User: Which surface of the target does this nanobody cover? The target is a large polyvalent protein associated domain-containing protein from Eubacteriales, possibly just one domain of it.

Target: MSDIEEILAALTPKWFDRATVYTGSEGEFRYRFRREKETVSAAVYTRLCYEKAEDVEEREFPRDEQGVESLRQWVAERYQSFLSSNKG

Starting nanobody: QVQLVESGGGLVQAGDSLRLSCAASGLTIGNALMGWFRQAPGREREFVASIDGYYGSTYGTDSVKGRFAISRDNAKNTMYLQMNSLKPEDTAVYYCAAFTTDRDGYISRYWGQGTQVTVSS

Folding the sequences together gives this model.
């Protein structure tokens, strides 16, 4: 289990109430979560910081159990896509 | 220096209960997302349950729902996993984990060394 898979598995909706921004990485794959009023925005990108990266993909999820499950799946899918692209 | 030390594992029979403990030092569990993971021989490590140390909100996998309960005692800086109705497929090394963020939001991970749980049929 990779670092990102471990964090994704453990997430709870209330975790996002602890801070506004959460940032992590797995090698060149980078991710950022930002708490909004009733949602959380998840961003994935590579190489640069969030503000300067040219390849940011971003999606909002409800801050509830179902929304966190969707966030887990989406970020995991983006990570697998990144791994496939970088094996080639 | 952060340390997470698991205890409470052992050899038990199917249907028995065990309570695992994870004592933390060098971090305050009330500021962390705490979790239990397990690894059976020949398998990848898998998530079991998590608890938000501040809010107390919990999450657990379907395979253990209704049988395992995660909890914490912030005064003792200790997390627990109450395991009931144990099955042979619960046999694994159980690890506690802590996920923290610094003031800039960067996530750090910490792991214990693990405690063995063996459930015989």
């Amino acid at each position: 289990m990779s670092d990102i898979e471990e964090i994704l598995a453990a997430l709870t909706p209330k975790w996002f109430d602890r801070a506004t921004v959460y940032t992590g990485s797995e090698g060149e794959f980078r991710y950022r979560f930002r708490r909004e009023k009733e949602t959380v925005s998840a961003a994935v990108y590579t190489r640069l910081c969030y503000e300067k990266a040219e390849d940011v993909e971003e999606r909002e999820f409800p801050r509830d159990e179902q929304g966190v499950e969707s966030l887990r799946q989406w970020v995991a899918e983006r990570y697998q896509s990144f791994l496939s692209s970088n094996k080639g | 220096q952060v340390q997470l030390v698991e205890s409470g594992g052992g050899l038990v029979q199917a249907g028995d209960s065990l309570r695992l403990s994870c004592a933390a030092s060098g971090l305050t569990i009330g500021n962390a997302l705490m979790g239990w993971f397990r690894q059976a021989p020949g398998r990848e490590r898998e998530f079991v349950a998590s608890i938000d140390g501040y809010y107390g909100s919990t999450y657990g996998t379907d395979s253990v729902k209704g049988r395992f309960a995660i909890s914490r005692d912030n005064a003792k800086n200790t997390m627990y996993l109450q395991m009931n109705s144990l099955k042979p497929e619960d046999t694994a090394v159980y690890y506690c984990a802590a996920f923290t963020t610094d003031r800039d939001g960067y996530i750090s991970r910490y792991w214990g060394q693990g405690t063995q749980v063996t459930v015989s049929s």

Expert: It covers the target's first helix around Glu6 and Ala10, a helical stretch carrying Trp15 and Arg18, and the strand containing Tyr22 and Thr23. Numbering is sequential along each chain, without an antibody scheme. All structures and binding effects here are computed rather than measured, and may be mistaken.

User: What does R109F do in the binder's CDR3?

Expert: Predicted binding is stronger, making this mutant the incumbent, or best design so far. Arg109 forms salt bridges with the target's Asp3 and Glu6. Phe109 gives these up but rests against Asp3 and Ile7, so the nonpolar contact may compensate.

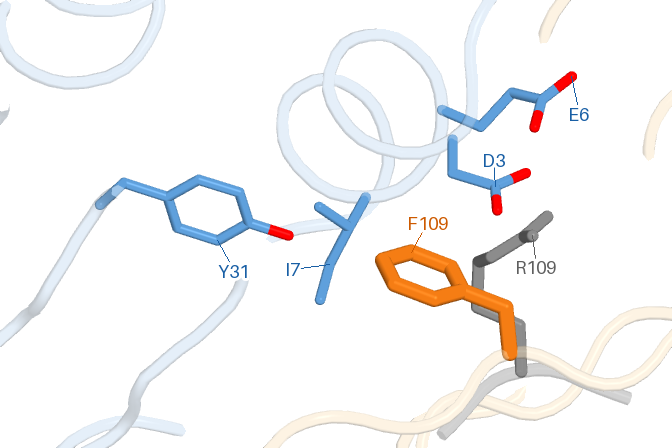
R109F near target Asp3, Glu6 and Ile7, with the old side chain gray, the new one orange and target residues blue. Throughout, dashed lines are the polar contacts of just the one model drawn; the description keeps to bonds found in a majority of the models.

User: What about S50F with G105S?

Expert: The pair falls far behind in the prediction, with no reliable pose. In the incumbent, CDR2's Ser50 hydrogen-bonds to the backbone of target Ala10, and CDR3's Gly105 pairs backbones with target Thr23. Either larger side chain could crowd these close approaches.

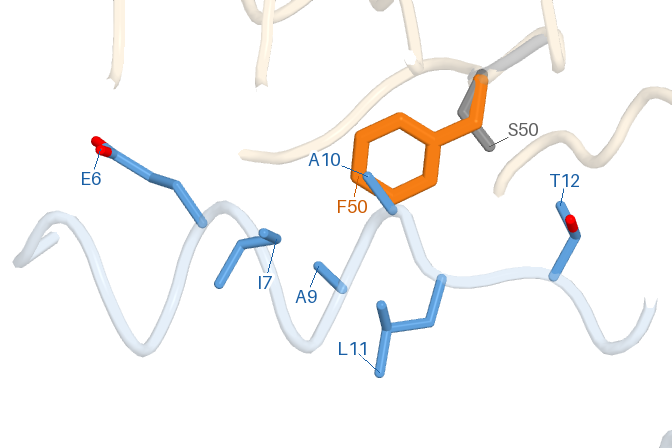
S50F overlaid on the earlier pose, near target Ala9, Ala10 and Leu11.

User: And D52M in CDR2?

Expert: The calculation strongly disfavors it and cannot place the binder confidently. Asp52 forms a salt bridge with target Arg18, and the longer, neutral methionine probably suits this polar spot poorly.

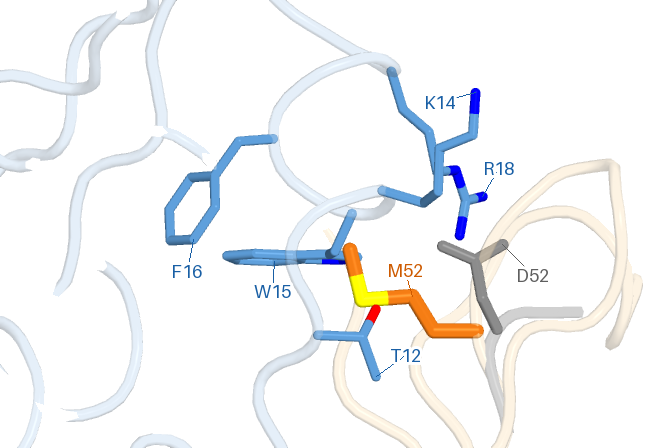
D52M overlaid on the earlier pose, near target Trp15 and Arg18.

User: How do G30H, Y59W and I107Y fare together?

Expert: The modelled interaction gets much weaker. CDR1's position 30 keeps its backbone hydrogen bond to target Arg18. In CDR2, Trp59 still meets target Arg72 and adds a hydrogen bond to the Ala9 backbone. CDR3's Tyr107 keeps the isoleucine's contacts, reaches target Tyr31 and Phe33, and hydrogen-bonds to Trp15. These gains leave the decline unexplained.

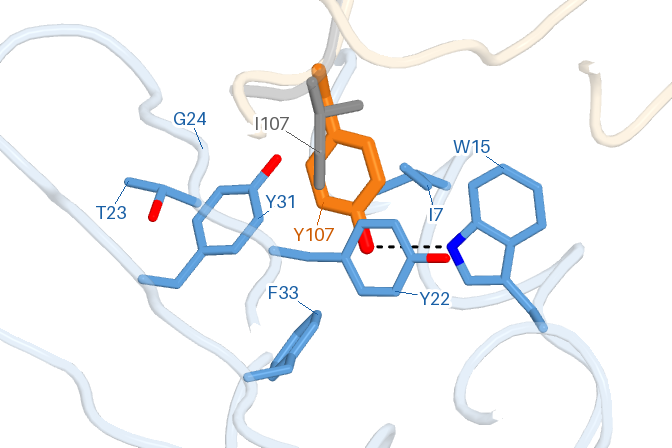
I107Y among target Ile7, Trp15, Tyr22, Tyr31 and Phe33.

User: What happens with S50N?

Expert: Predicted binding is far weaker, and the pose is uncertain. Asparagine can hydrogen-bond too, so the space that serine occupies against target Ala10 may admit only a small side chain.

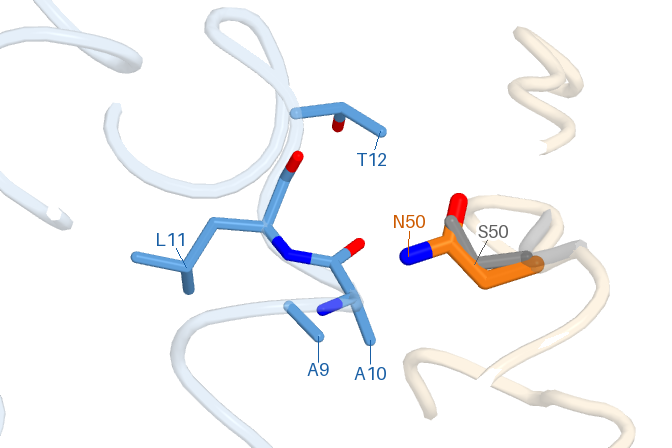
S50N overlaid on the earlier pose, beside target Ala10 and Leu11.

User: How about Y59N with T100D?

Expert: This mutant comes out ahead in the prediction and becomes the incumbent. Where Tyr59 leans on target Arg72, Asn59 hydrogen-bonds to the backbone of Ala9, a natural partner for an amide. CDR3's position 100 has no lasting target contact either way, and binder Gly30 loses its bond to Arg18. Neither mutation can take sole credit.

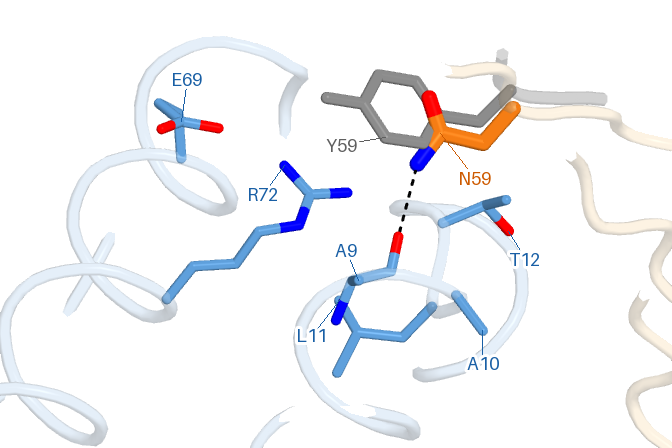
Y59N near target Ala9 and Arg72.

User: What does D52E do?

Expert: It is heavily disfavored by the calculation, although Glu52 keeps the salt bridge and lies against target Arg18. Binder Ala32 loses its backbone hydrogen bond to Arg18, and Ile107 loses contact with target Trp15. The extra length may shift the binder, so charge alone seems insufficient.

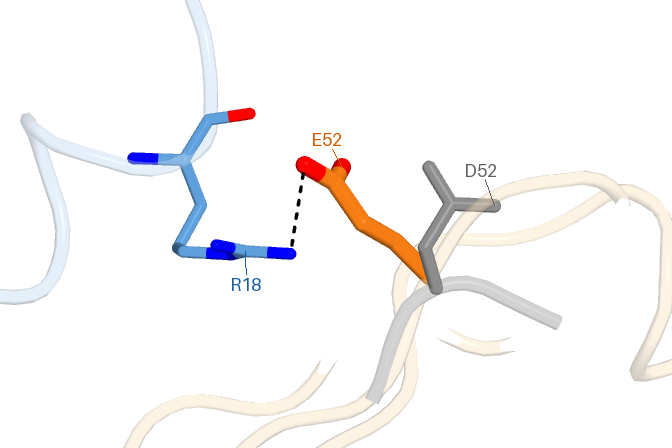
D52E beside target Arg18, with the old binder overlaid on the new pose.

User: What about G53L, G105I and Y106L?

Expert: They come out far behind in the prediction, without a dependable pose. CDR2's Gly53 has no regular target contact. Gly105 pairs with target Thr23, while Tyr106 lies along Thr23 and Gly24 and hydrogen-bonds to Ser25. Leucine lacks that hydroxyl, and replacing either glycine could strain a loop.

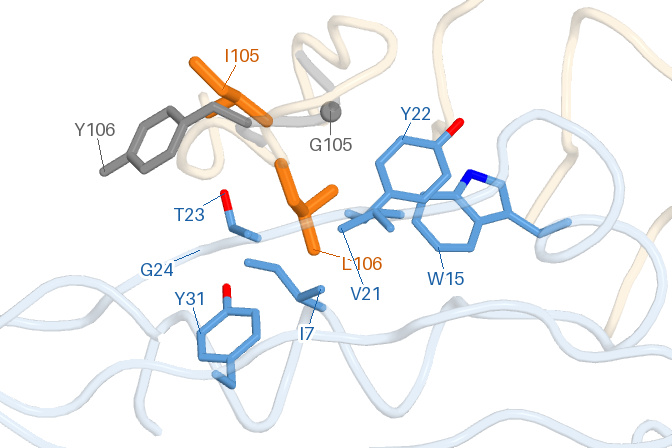
Y106L and G105I near target Tyr22, Thr23 and Gly24.

User: And N59D?

Expert: The modelled interaction weakens sharply, and the binder's placement becomes doubtful. Asn59 can donate a hydrogen bond to the backbone of target Ala9. Aspartate cannot, and its negative charge probably sits badly beside a carbonyl oxygen.

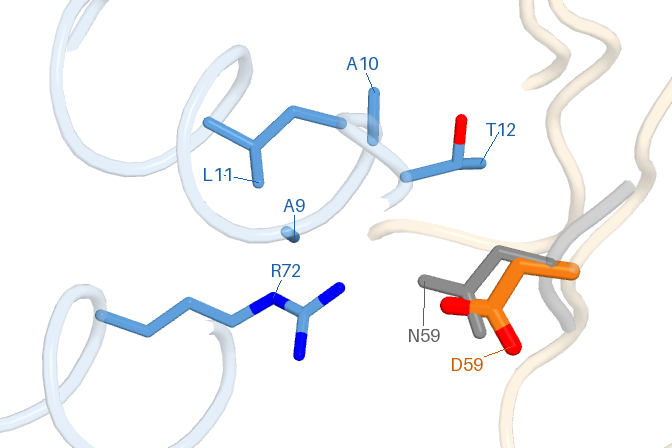
N59D overlaid on the earlier pose, near target Ala9 and Arg72.

User: How does L33W with N59Y do?

Expert: Predicted binding is much weaker, with no trustworthy pose. CDR1's Leu33 nestles among target Ala10, Leu11 and Trp15, where tryptophan may be too large. Tyrosine at 59 is compatible with the starting pose, which casts more suspicion on Trp33.

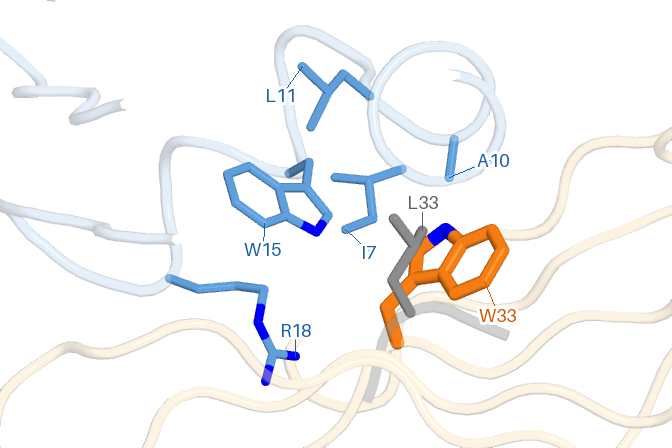
L33W near target Ala10, Leu11 and Trp15.

User: What if N59Y comes with D104Y and F109K?

Expert: The prediction is about level, so the incumbent stays. Tyr59 trades the bond to target Ala9 for contact with Arg72. CDR3's Asp104 only grazes target Val21, and Tyr104 finds no consistent partner. Lys109 forms salt bridges with target Asp3 and Glu6, while both it and Ile107 lose contact with Ile7. Gains and losses may cancel.

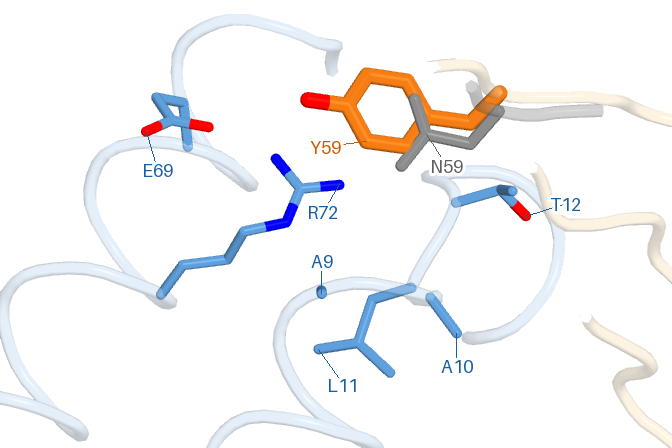
N59Y near target Ala9 and Arg72.

User: And F109R alone?

Expert: Predicted binding is essentially unchanged, and Phe109 stays. Arginine gives up target Ile7 for salt bridges with Asp3 and Glu26. Phenylalanine's earlier advantage therefore seems to depend on the rest of the binder.

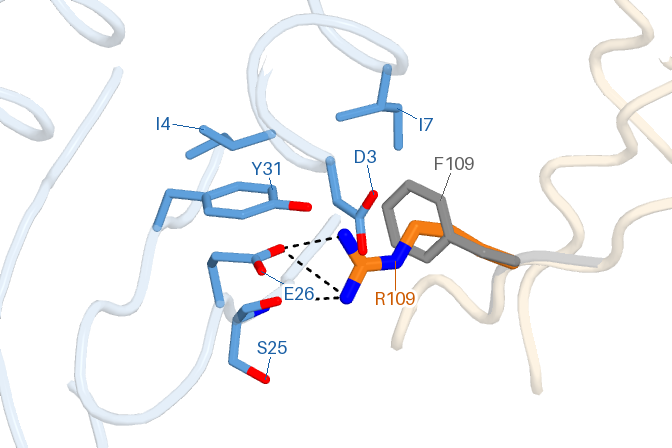
F109R near target Asp3, Ile7 and Glu26.

User: What do S57Q and I107N do?

Expert: The calculation strongly disfavors them. CDR2's Gln57 keeps serine's contact with target Lys14, adds a bond to its backbone and reaches Thr12, while binder Thr101 gains contact with Trp15. Asn107 hydrogen-bonds to target Tyr22 but loses isoleucine's contacts with Ile7, Trp15 and Thr23, including the backbone pairing. A polar residue on this largely hydrophobic patch is the likelier cause.

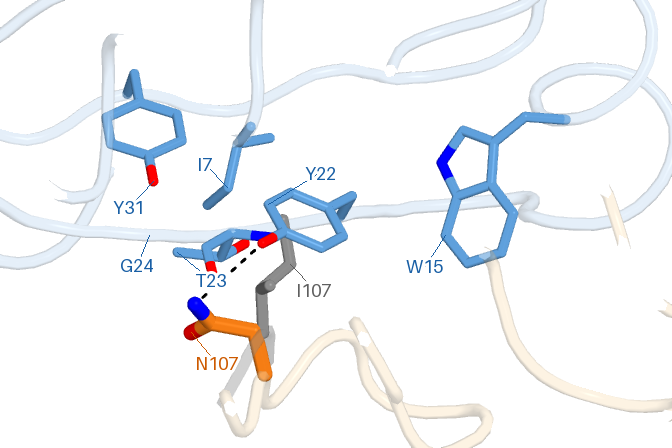
I107N near target Ile7, Trp15, Tyr22 and Thr23.

User: How about L33E with T101Y?

Expert: The modelled interaction gets far weaker, and no convincing pose emerges. Glutamate would put a charge in Leu33's nonpolar niche, and tyrosine adds bulk where CDR3's Thr101 meets target Tyr22. Either could be responsible.

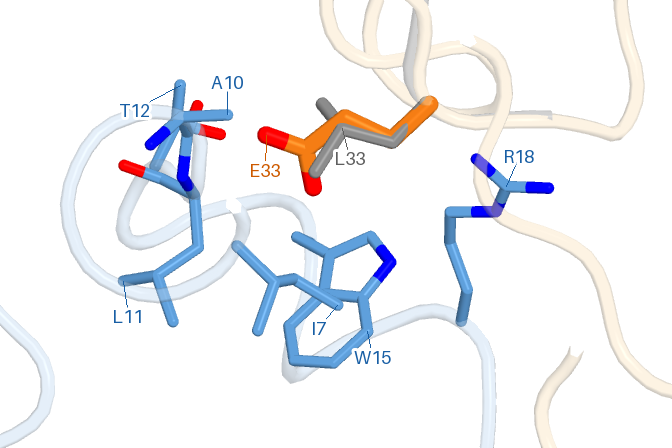
L33E overlaid on the earlier pose, near target Ala10, Leu11 and Trp15.

User: What does Y54D do in CDR2?

Expert: It lands far behind in the prediction. Tyr54 lies against target Arg18, and Asp54 replaces that contact with a salt bridge. Binder Tyr55 also loses Arg18, and Ile107 loses target Tyr22. Aromatic cover for this arginine appears more valuable than another opposite charge.

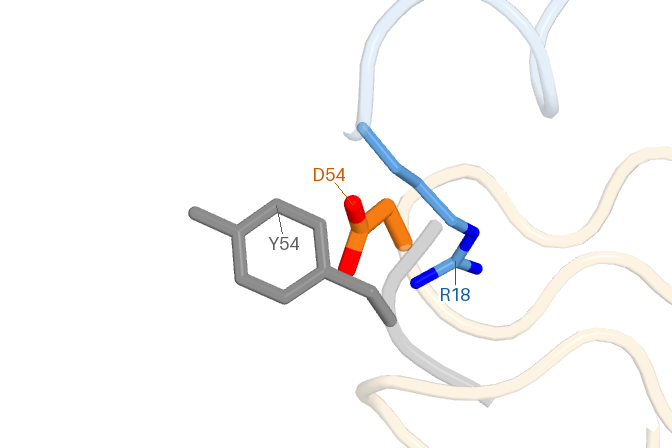
Y54D beside target Arg18.

User: What about G30H, T101P and F109T?

Expert: The calculation favors this mutant, which becomes the incumbent. Position 30 only brushes target Arg18, before and after. Pro101 adds target Trp15 to the Tyr22 contact, and proline's ring generally suits aromatic neighbors. Thr109 keeps target Asp3 but loses Ile7, while framework Trp111 gains a hydrogen bond to Asp3. Binder Asn31 now bonds to Arg18 through its side chain instead of its backbone, and Ala32's bond and Asp52's salt bridge to it disappear. The mutations' separate shares are unknown.

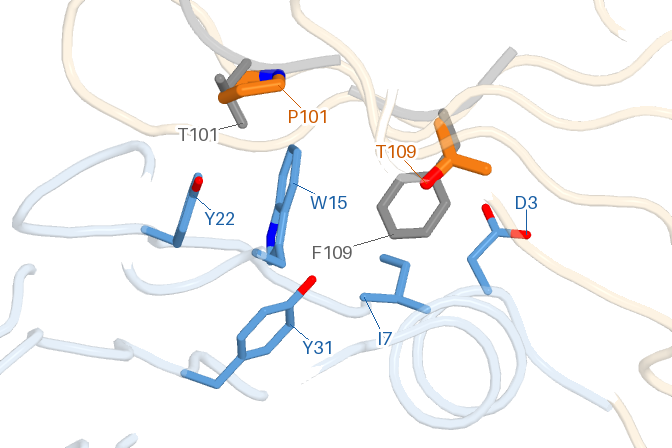
F109T and T101P near target Asp3, Ile7, Trp15 and Tyr22.

User: How do N31E, L33F and Y106Q fare?

Expert: Predicted binding is much weaker. CDR1's Glu31 bonds to target Arg18 only through its backbone. Phe33 leaves target Ala10 and Leu11 for Arg18 and Tyr22, keeping Trp15, and Gln106 merely skims Thr23, losing Gly24 and Ser25. Binder Ser50 loses Ala10 and Tyr55 loses Lys14. Asp52's restored salt bridge and added contacts with target Thr12 and Ile7 apparently cannot compensate.

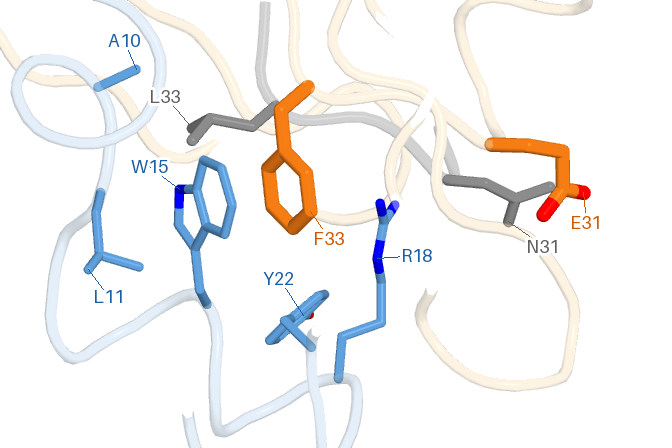
L33F and N31E near target Ala10, Trp15, Arg18 and Tyr22.

User: And G105L, Y106H and T109W?

Expert: They are strongly disfavored by the calculation, with the pose unresolved. Gly105 and Tyr106 hold the target strand around Thr23, and Thr109 touches target Asp3. Position 109 has accepted varied side chains, so disruption along the strand is plausible, though unproven.

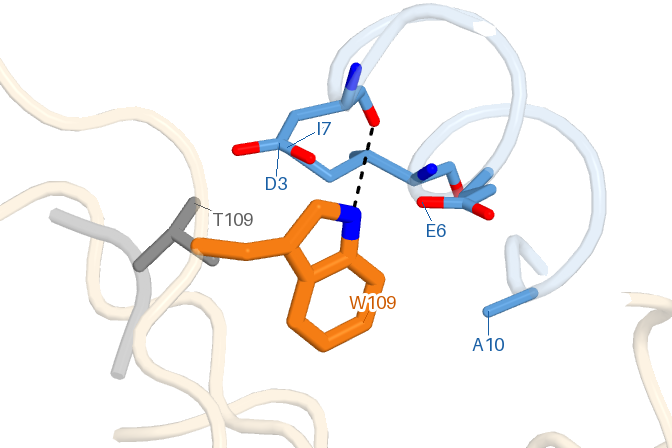
T109W near target Asp3, Glu6 and Ile7.

User: Which design is best overall?

Expert: The one carrying G30H, Y59N, T100D, T101P and R109T relative to the start. Its predicted binding is far stronger than the starting nanobody's, and its modelled interface is confident.

Final nanobody: QVQLVESGGGLVQAGDSLRLSCAASGLTIHNALMGWFRQAPGREREFVASIDGYYGSTNGTDSVKGRFAISRDNAKNTMYLQMNSLKPEDTAVYYCAAFDPDRDGYISTYWGQGTQVTVSS

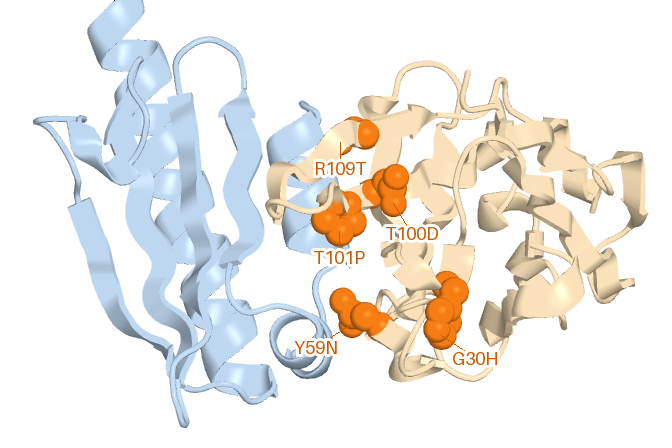
The final complex, with the target pale blue, the binder pale orange and side chains that differ from the start as orange spheres.

User: What does this target want from a binder?

Expert: The predictions favor a close fit over the target's first helix, with binder Leu33 and a small Ser50 at Ala10, and Phe37, Phe47, Phe99 and Trp111 alongside. At binder position 59, asparagine can bond to the target backbone and tyrosine is tolerated, but aspartate is disfavored.

Around target Arg18, they favor the binder's aromatic Tyr54 and Tyr55 and a short Asp52, even though its salt bridge comes and goes. Along the target strand, the best design pairs the backbones of Gly105 and Ile107 with Thr23, reaches Ser25 with Tyr106, and sets nonpolar Pro101 and Ile107 against Tyr22. Binder position 109 is comparatively permissive.

The calculations argue against enlarging binder positions 50 and 52 or putting an acid at 54. Replacing Leu33, Gly105, Tyr106 or Ile107 also looks risky, though those mutations only appear in combinations. Extra contacts or salt bridges alone do not guarantee stronger predicted binding.